# Tuning an antibody Fv against a Jannaschia Hpt domain

The starting design is an antibody Fv that sits against helices of an Hpt domain-containing protein from Jannaschia. All structures and binding changes described here are computational predictions, not experimental observations.

Target: MIDTERIAELQAEIGAEDLSCIVSVYLEEARATLAQIAAGLTEEDHARAIHFLRSGALNIGLSGVADVAGKMTCRAASSRDDCADRFRDVLDHTMAEVTDSLA

Starting design: VH: EVQLQQSGADLVKPGASVKLSCTASGFSLILSYIHWVKQRPEQGLEWIGRILWRYRTTKYDPKFQGKATITTDTSSNTAYLQLSSLTSEDTAVYYCASSSLFDSIEADYWGQGTSVTVSS VL: DIQMTQSPASLSASVGETVTITCRASGNIDNDLAWYQQKQGKSPQLLVYSASFLADGVPSRFSGSGSGTQYSLKINSLQPEDFGSYYCQHEEGSQWTFGGGTKLEIK

Folding the sequences together gives this model.
Amino acid sequence: MIDTERIAELQAEIGAEDLSCIVSVYLEEARATLAQIAAGLTEEDHARAIHFLRSGALNIGLSGVADVAGKMTCRAASSRDDCADRFRDVLDHTMAEVTDSLA
Amino acid sequence: EVQLQQSGADLVKPGASVKLSCTASGFSLILSYIHWVKQRPEQGLEWIGRILWRYRTTKYDPKFQGKATITTDTSSNTAYLQLSSLTSEDTAVYYCASSSLFDSIEADYWGQGTSVTVSS
Amino acid sequence: DIQMTQSPASLSASVGETVTITCRASGNIDNDLAWYQQKQGKSPQLLVYSASFLADGVPSRFSGSGSGTQYSLKINSLQPEDFGSYYCQHEEGSQWTFGGGTKLEIK
């Protein structure tokens, strides 16, 4: 799910092409961050990773990503891979929704 | 690293205008907001508004509509706050601060503040 | 529009004491809340982001907590350098809203 008001505001401010580029940069960085979570992080580094995922998503209108990040508790080795996979699926779904919104 | 350097203190008369500056160094301004914050003597922080640097688009708190104008000069990496029709209520320290679309702790920087005194 | 109500407005405490400052939002803000410290004559500095995460270099005696509309900053074992003013802040759509502030003074 996306925050259509925030996306429309950003699109009006910077244009669709630049907004699409910014969303792509965020998603690339988000996938790298999820790979770090899947590999295992200290409690402090995990908190920073969650902050990055949530804050960036809110700022650019990716409300579904922000919601999942805010509820993420996947530090345990037994769940990290599944949690990262669910998160990655959310990222992929969000990318498609943003692309459709900007069309 | 990232720094925000603000202009020096101003003593101004009621009814005049003042233009405060905030010069950025050490970061990319394309994805940056520059915010302006007012603090009256012995009072709290009030958000005035912000500008999205590259695109020069602004938002203001309704309280400051018509009072404050935020602009930029990209060639000098400087943001400005202009305050018009000054009254004693405008006597305050004014801060600039940055944030980014990606919301990083490293992107949240504050200038040192500029004191504006409005007196007859 | 979300409004932030911060309490107490002022607080006196001794070195070594534990204090708690609260911030109440007029609607759910989903932990999108920061805490700033401002020492006399200086710019605000970030202490806590996303309600509970410490900024780099902030001592562990600081902690943030809360959810929904109610948030707190706790300072354990106060040190002389902790006296000053504290502000909560909410960000929504690139707009900032500050709480009214808490002045923490030495007793």

Numbering runs sequentially along each chain, and binder residues are marked heavy or light. Heavy CDR-H2 faces the target's Glu9, Glu13, Ile14 and Asp18, while CDR-H3 reaches Ile22, Val25, Tyr26 and Asn59. The light chain meets target Ala47, Arg48, His51 and Arg54. Each trial is compared with the working design, the best so far.

## Heavy Y55M

Is complex formation predicted to be favoured or disfavoured by heavy Y55M?

Result: Disfavoured. Heavy Tyr55 in CDR-H2 packs against target Ile14 and Asp18 and hydrogen-bonds to the latter. Methionine has neither ring nor hydroxyl, but its contacts are unknown because the variant cannot be placed reliably. Tyrosine stays.

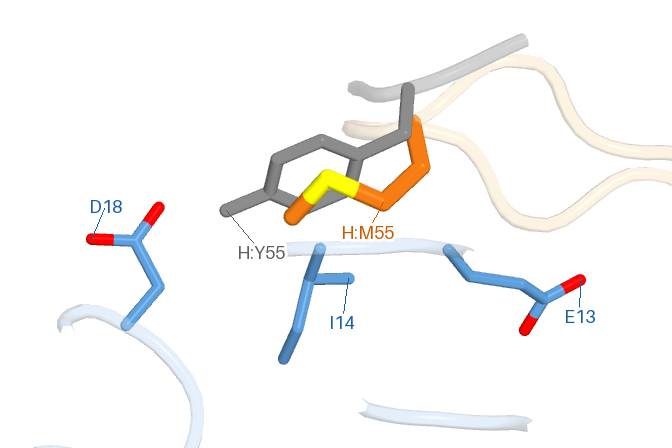
Heavy Y55M, laid onto the earlier pose near target Glu13, Ile14 and Asp18, with the old side chain gray, the new one orange and target residues blue. The close-ups each come from a single predicted structure, whose polar contacts are dashed; the discussion ignores those that don't recur across predictions.

## Heavy L52W

Does heavy L52W reduce predicted binding?

Result: No, it increases it. Heavy Leu52 in CDR-H2 only grazes target Glu13 and Ile14, whereas tryptophan lies against both and reaches Leu10 and Ile22. Its broad ring probably covers nonpolar surface that leucine leaves open. Heavy Tyr55 loses its hydrogen bond, but heavy Phe102 gains one to target Gly56 through the backbone. The substitution enters the working design.

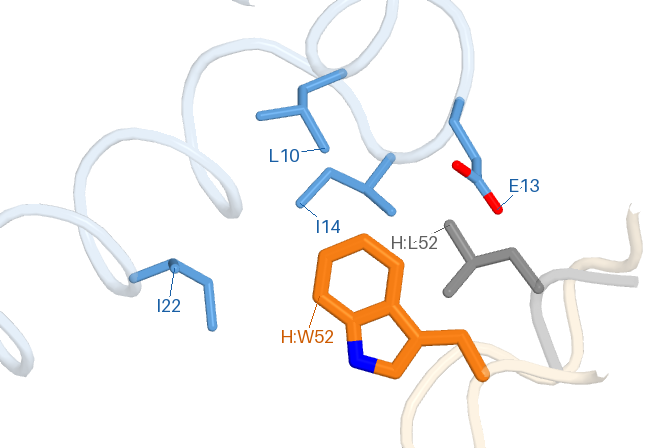
Heavy L52W beside target Leu10, Glu13, Ile14 and Ile22.

## Heavy F102M

Should heavy F102M be considered a predicted downgrade from the working design?

Result: Yes, a downgrade. Heavy Phe102 in CDR-H3 nestles among target Ile22, Val25, Tyr26, Phe52, Gly56 and Ile60. Methionine keeps only Ile22 and Tyr26 and loses the backbone bond to Gly56. A slim, flexible chain seems to fill this hydrophobic site less well, so phenylalanine stays.

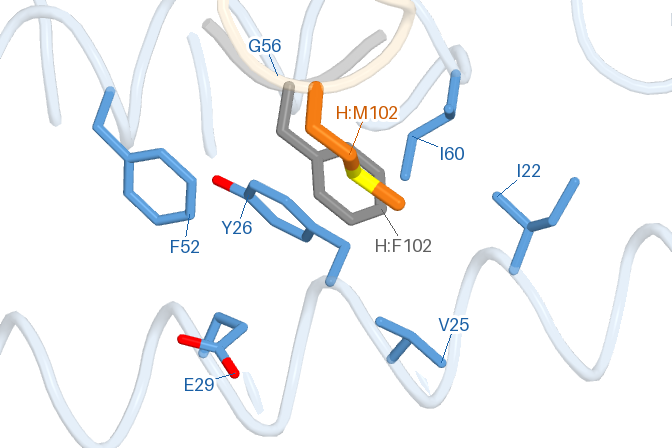
Heavy F102M among target Ile22, Val25, Tyr26, Glu29, Phe52, Gly56 and Ile60.

## Heavy S104P

How does predicted binding shift, if at all, with heavy S104P?

Result: It stays about level. Heavy Ser104 in CDR-H3 brushes target His51 and Ser55, and proline brushes only His51. Neither contributes much contact here, and the working design keeps serine.

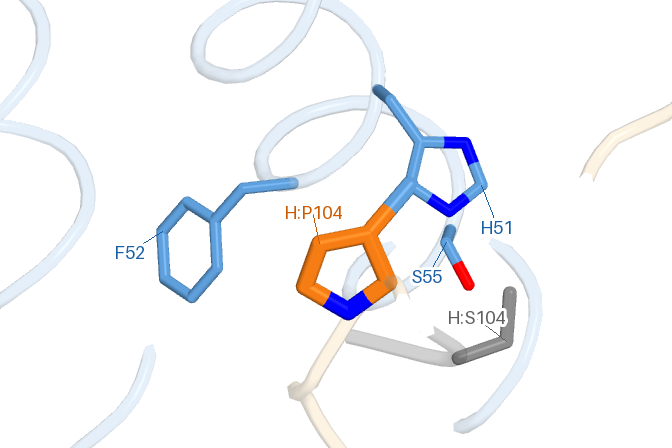
Heavy S104P near target His51, Phe52 and Ser55.

## Light D30E, F53I and G93L

Do light D30E, F53I and G93L together favour or disfavour the modelled complex?

Result: They favour it. In CDR-L1, Glu30 retains aspartate's salt bridge and backbone hydrogen bond to target Arg54. In CDR-L2, Ile53 extends phenylalanine's contact with target Ala47 to Arg48 and His51. In CDR-L3, Leu93 packs on target Arg6, which glycine hardly reaches. Added packing may explain the gain, though this trial cannot apportion credit. All three are carried forward.

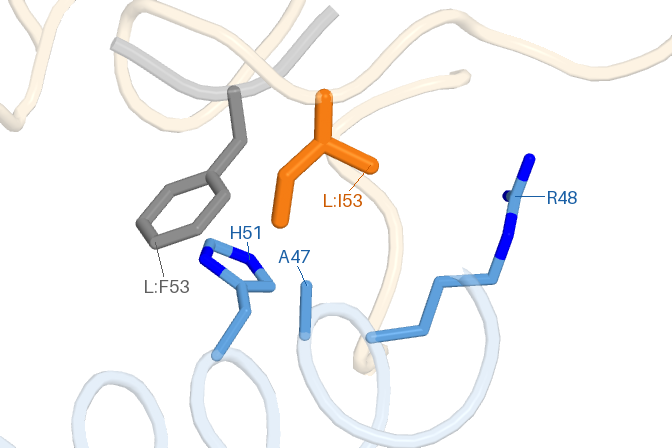
Light F53I beside target Ala47, Arg48 and His51.

## Light L93G

Does reverting with light L93G reduce predicted binding?

Result: Yes, it reduces it. Without a side chain, this position again only skims target Arg6. The isolated reversion suggests that light Leu93 helps, plausibly by resting on the nonpolar stretch of the arginine. Leucine is retained.

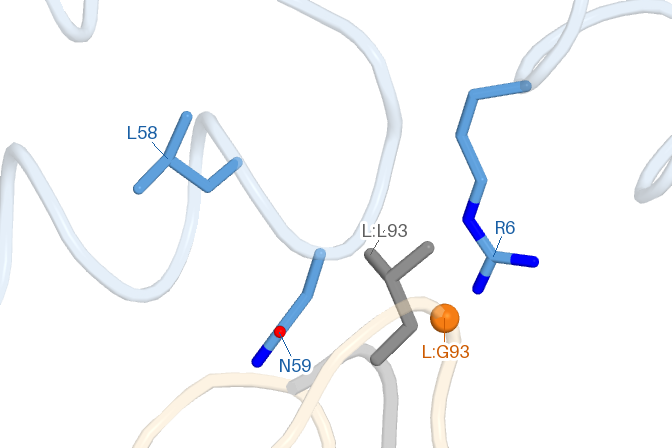
Light L93G near target Arg6, Leu58 and Asn59.

## Light D32N

Is light D32N expected to be a downgrade?

Result: Yes, a downgrade. Light Asp32 in CDR-L1 forms a salt bridge with target Arg54, while asparagine makes no lasting target contact. The two are similar in size, so the lost negative charge is the likely cause. Aspartate stays.

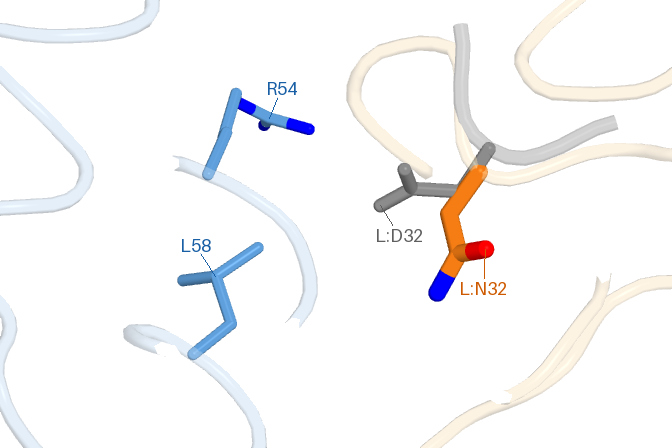
Light D32N near target Arg54 and Leu58.

## Light I53T

Which way, if any, does computed binding move with light I53T?

Result: Sharply downward. Light Ile53 packs across target Ala47, Arg48 and His51, but the smaller, polar threonine just grazes Ala47. Light Ser50 also loses its packing on His51, and light Glu30 its salt bridge to target Arg54. Nonpolar bulk here may steady the wider light-chain interface, and isoleucine remains.

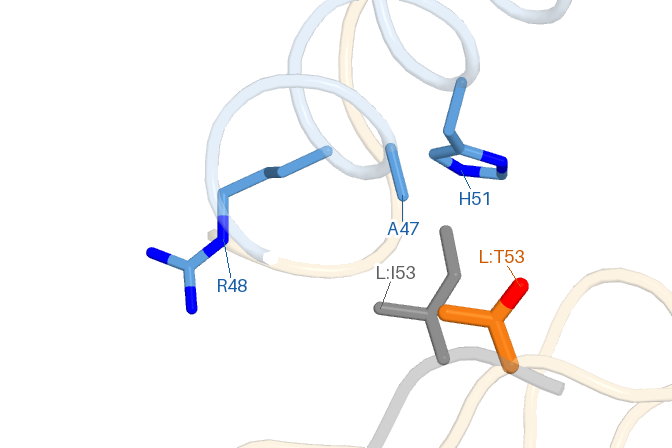
Light I53T beside target Ala47, Arg48 and His51.

## Heavy Y55E

Is complex formation predicted to be favoured or disfavoured by heavy Y55E?

Result: Strongly disfavoured. Heavy Tyr55 rests on target Ile14 and Asp18, again hydrogen-bonding to the aspartate. The glutamate variant has no dependable pose, so any explanation is tentative. It removes the ring, as methionine does, and may also be repelled by target Glu13 and Asp18. Tyrosine is kept.

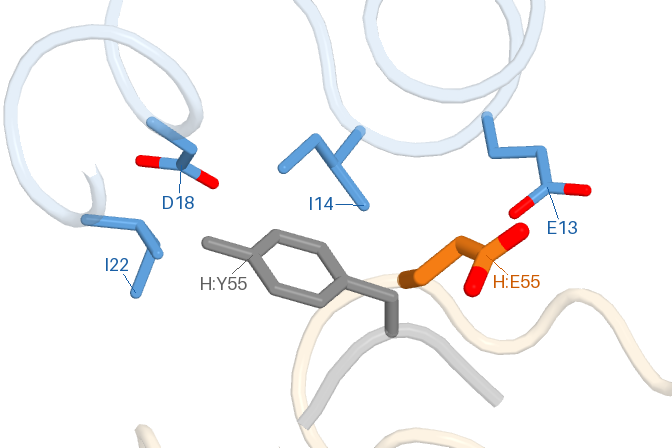
Heavy Y55E near target Glu13, Ile14, Asp18 and Ile22.

## Heavy L101I

Does heavy L101I weaken modelled binding?

Result: No, binding holds. Heavy Leu101 in CDR-H3 touches target Asn59 and Ile60, with a backbone hydrogen bond to Asn59. Isoleucine trades these for packing on Ile22, while heavy Phe102 gains backbone bonds to target Ser55 and Gly56. Gains and losses appear to cancel, and leucine stays.

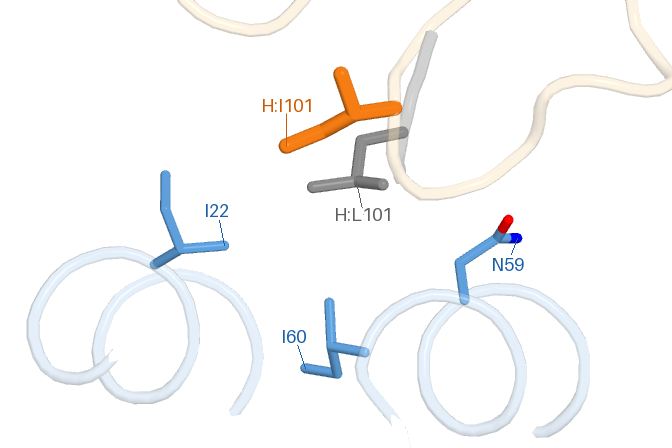
Heavy L101I among target Ile22, Asn59 and Ile60.

## Heavy W52L, L101R and F102Q

Should combining heavy W52L, L101R and F102Q count as a predicted downgrade?

Result: Yes, a large one. Heavy Leu52 keeps only tryptophan's contact with target Glu13. Heavy Arg101 finds no stable partner, and heavy Gln102 gives up the ring's hydrophobic contacts, merely brushing target Phe52. The pose also moves. Losing so much nonpolar packing probably matters, though the blame cannot be divided. None is adopted.

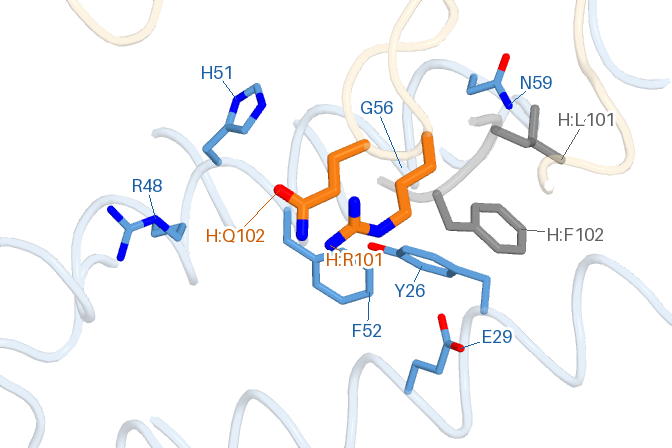
Heavy F102Q and L101R with target Tyr26, Glu29, Arg48, His51, Phe52, Gly56 and Asn59.

## Heavy W52M

How does predicted binding shift, if at all, with heavy W52M?

Result: It falls steeply. Heavy Trp52 spans target Leu10, Glu13, Ile14 and Ile22, whereas methionine reaches only Ile14. As with leucine, being hydrophobic seems insufficient without the ring's breadth. Tryptophan stays.

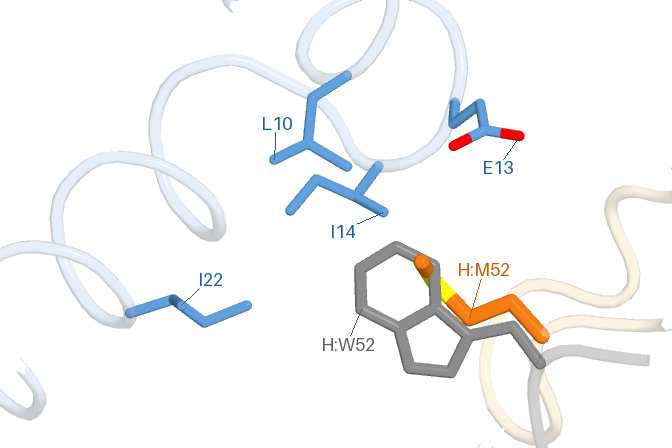
Heavy W52M beside target Leu10, Glu13, Ile14 and Ile22.

## Heavy S104W and I105H with light E30D

Do heavy S104W, heavy I105H and light E30D favour or disfavour the predicted complex?

Result: They disfavour it strongly. Heavy Trp104 extends serine's contact with target Phe52 to Val25 and Glu29. Beside it, heavy His105 loses isoleucine's faint touch on target His51. Light Asp30 keeps the backbone bond to target Arg54 but loses the salt bridge. These contacts do not readily explain so large a drop or single out a cause. All three are discarded.

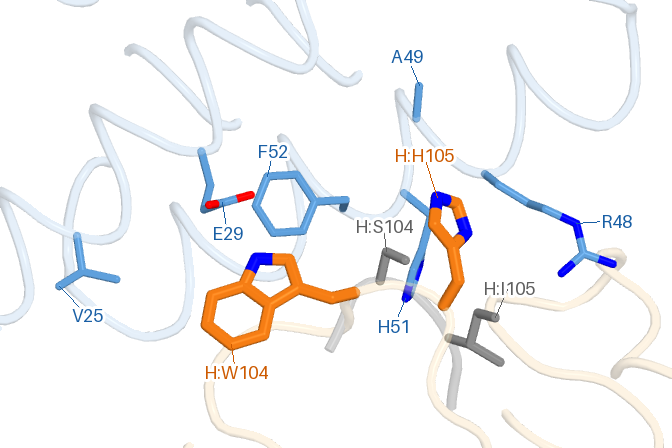
Heavy S104W and I105H with target Val25, Glu29, Arg48, Ala49, His51 and Phe52.

## Heavy T57V

Does heavy T57V reduce computed binding?

Result: No, it increases it. Heavy Thr57 in CDR-H2 packs on and hydrogen-bonds to target Glu13, and the similarly shaped valine keeps only the packing. Heavy Arg50 also loses its salt bridge to Glu13, and heavy Trp52 its contact there. These losses leave the gain unexplained. Valine joins the working design.

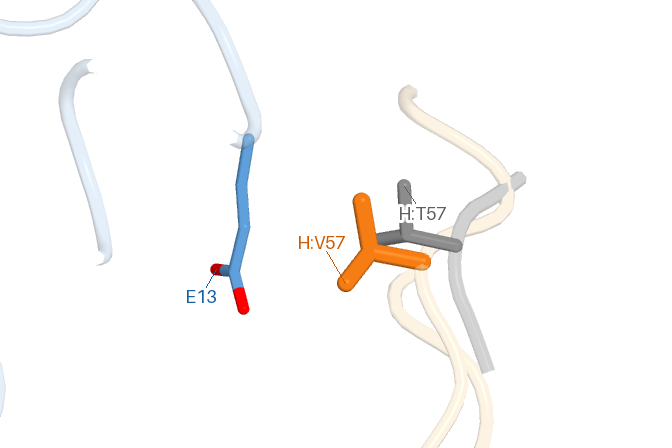
Heavy T57V beside target Glu13.

## Heavy S104P alongside Val57

With heavy Val57 in place, is heavy S104P a predicted downgrade?

Result: No, an upgrade. Heavy Ser104 now has no persistent target contact, while proline packs on target Asn59. Heavy Tyr33 gains a hydrogen bond to Asn59, although heavy Leu101 stops packing there. Proline may stiffen CDR-H3 usefully, but its earlier neutral outcome suggests that the benefit depends on the surrounding substitutions. It is carried forward.

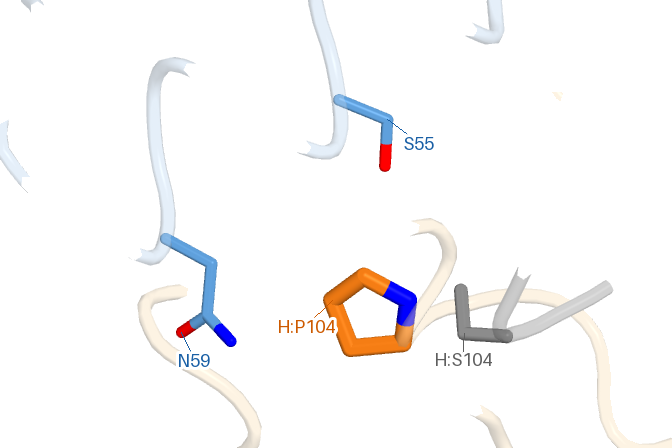
Heavy S104P near target Ser55 and Asn59.

## Heavy Y55F

Which way, if any, does predicted binding move with heavy Y55F?

Result: Downward. Both rings pack on target Ile14, Asp18 and Ile22, and heavy Tyr55 has no hydrogen bond to lose in this working design. Heavy Phe102 exchanges contact with target Gly56 for Phe52. The hydroxyl seems to matter, but the contacts do not show why. Tyrosine stays.

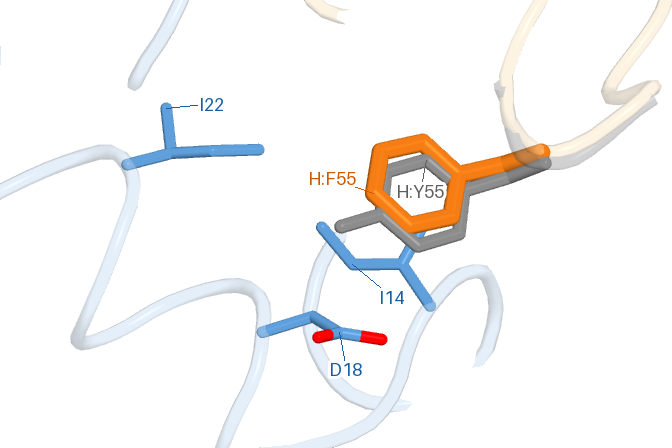
Heavy Y55F beside target Ile14, Asp18 and Ile22.

## The resulting design

The best design carries heavy L52W, T57V and S104P with light D30E, F53I and G93L. It is predicted to bind far better than the start, and its interface is modelled with confidence.

Final design: VH: EVQLQQSGADLVKPGASVKLSCTASGFSLILSYIHWVKQRPEQGLEWIGRIWWRYRVTKYDPKFQGKATITTDTSSNTAYLQLSSLTSEDTAVYYCASSSLFDPIEADYWGQGTSVTVSS VL: DIQMTQSPASLSASVGETVTITCRASGNIENDLAWYQQKQGKSPQLLVYSASILADGVPSRFSGSGSGTQYSLKINSLQPEDFGSYYCQHEELSQWTFGGGTKLEIK

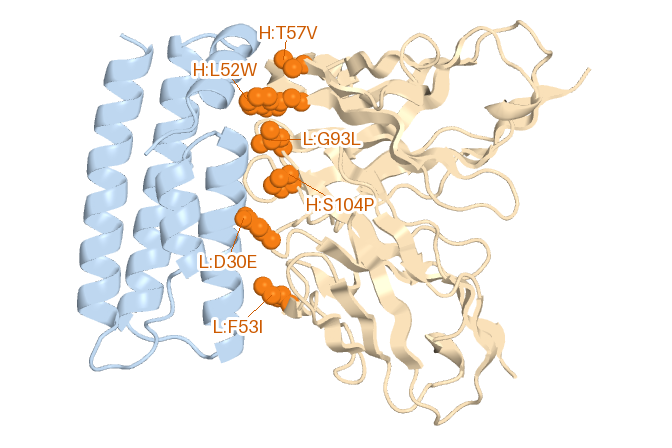
The whole final complex, with the target pale blue, the binder pale orange and side chains that differ from the start as orange spheres.

## What this target wants from a binder

The predictions favour aromatic side chains on the target's hydrophobic face: heavy Trp52 over Leu10, Ile14 and Ile22, heavy Tyr55 by Ile14 and Asp18, and heavy Phe102 among Ile22, Val25, Tyr26 and Ile60. Heavy 101 accepts leucine or isoleucine. Valine is preferred to threonine at heavy 57, and with it, proline at heavy 104.

On the light chain, they favour nonpolar bulk at Ile53, against target Ala47, Arg48 and His51, and at Leu93, against target Arg6. They also favour negative charge facing target Arg54, most clearly at light Asp32.

The predictions argue against replacing the heavy-chain rings with methionine, putting glutamate or phenylalanine at heavy 55, neutralising light Asp32, or shrinking light Ile53 or Leu93.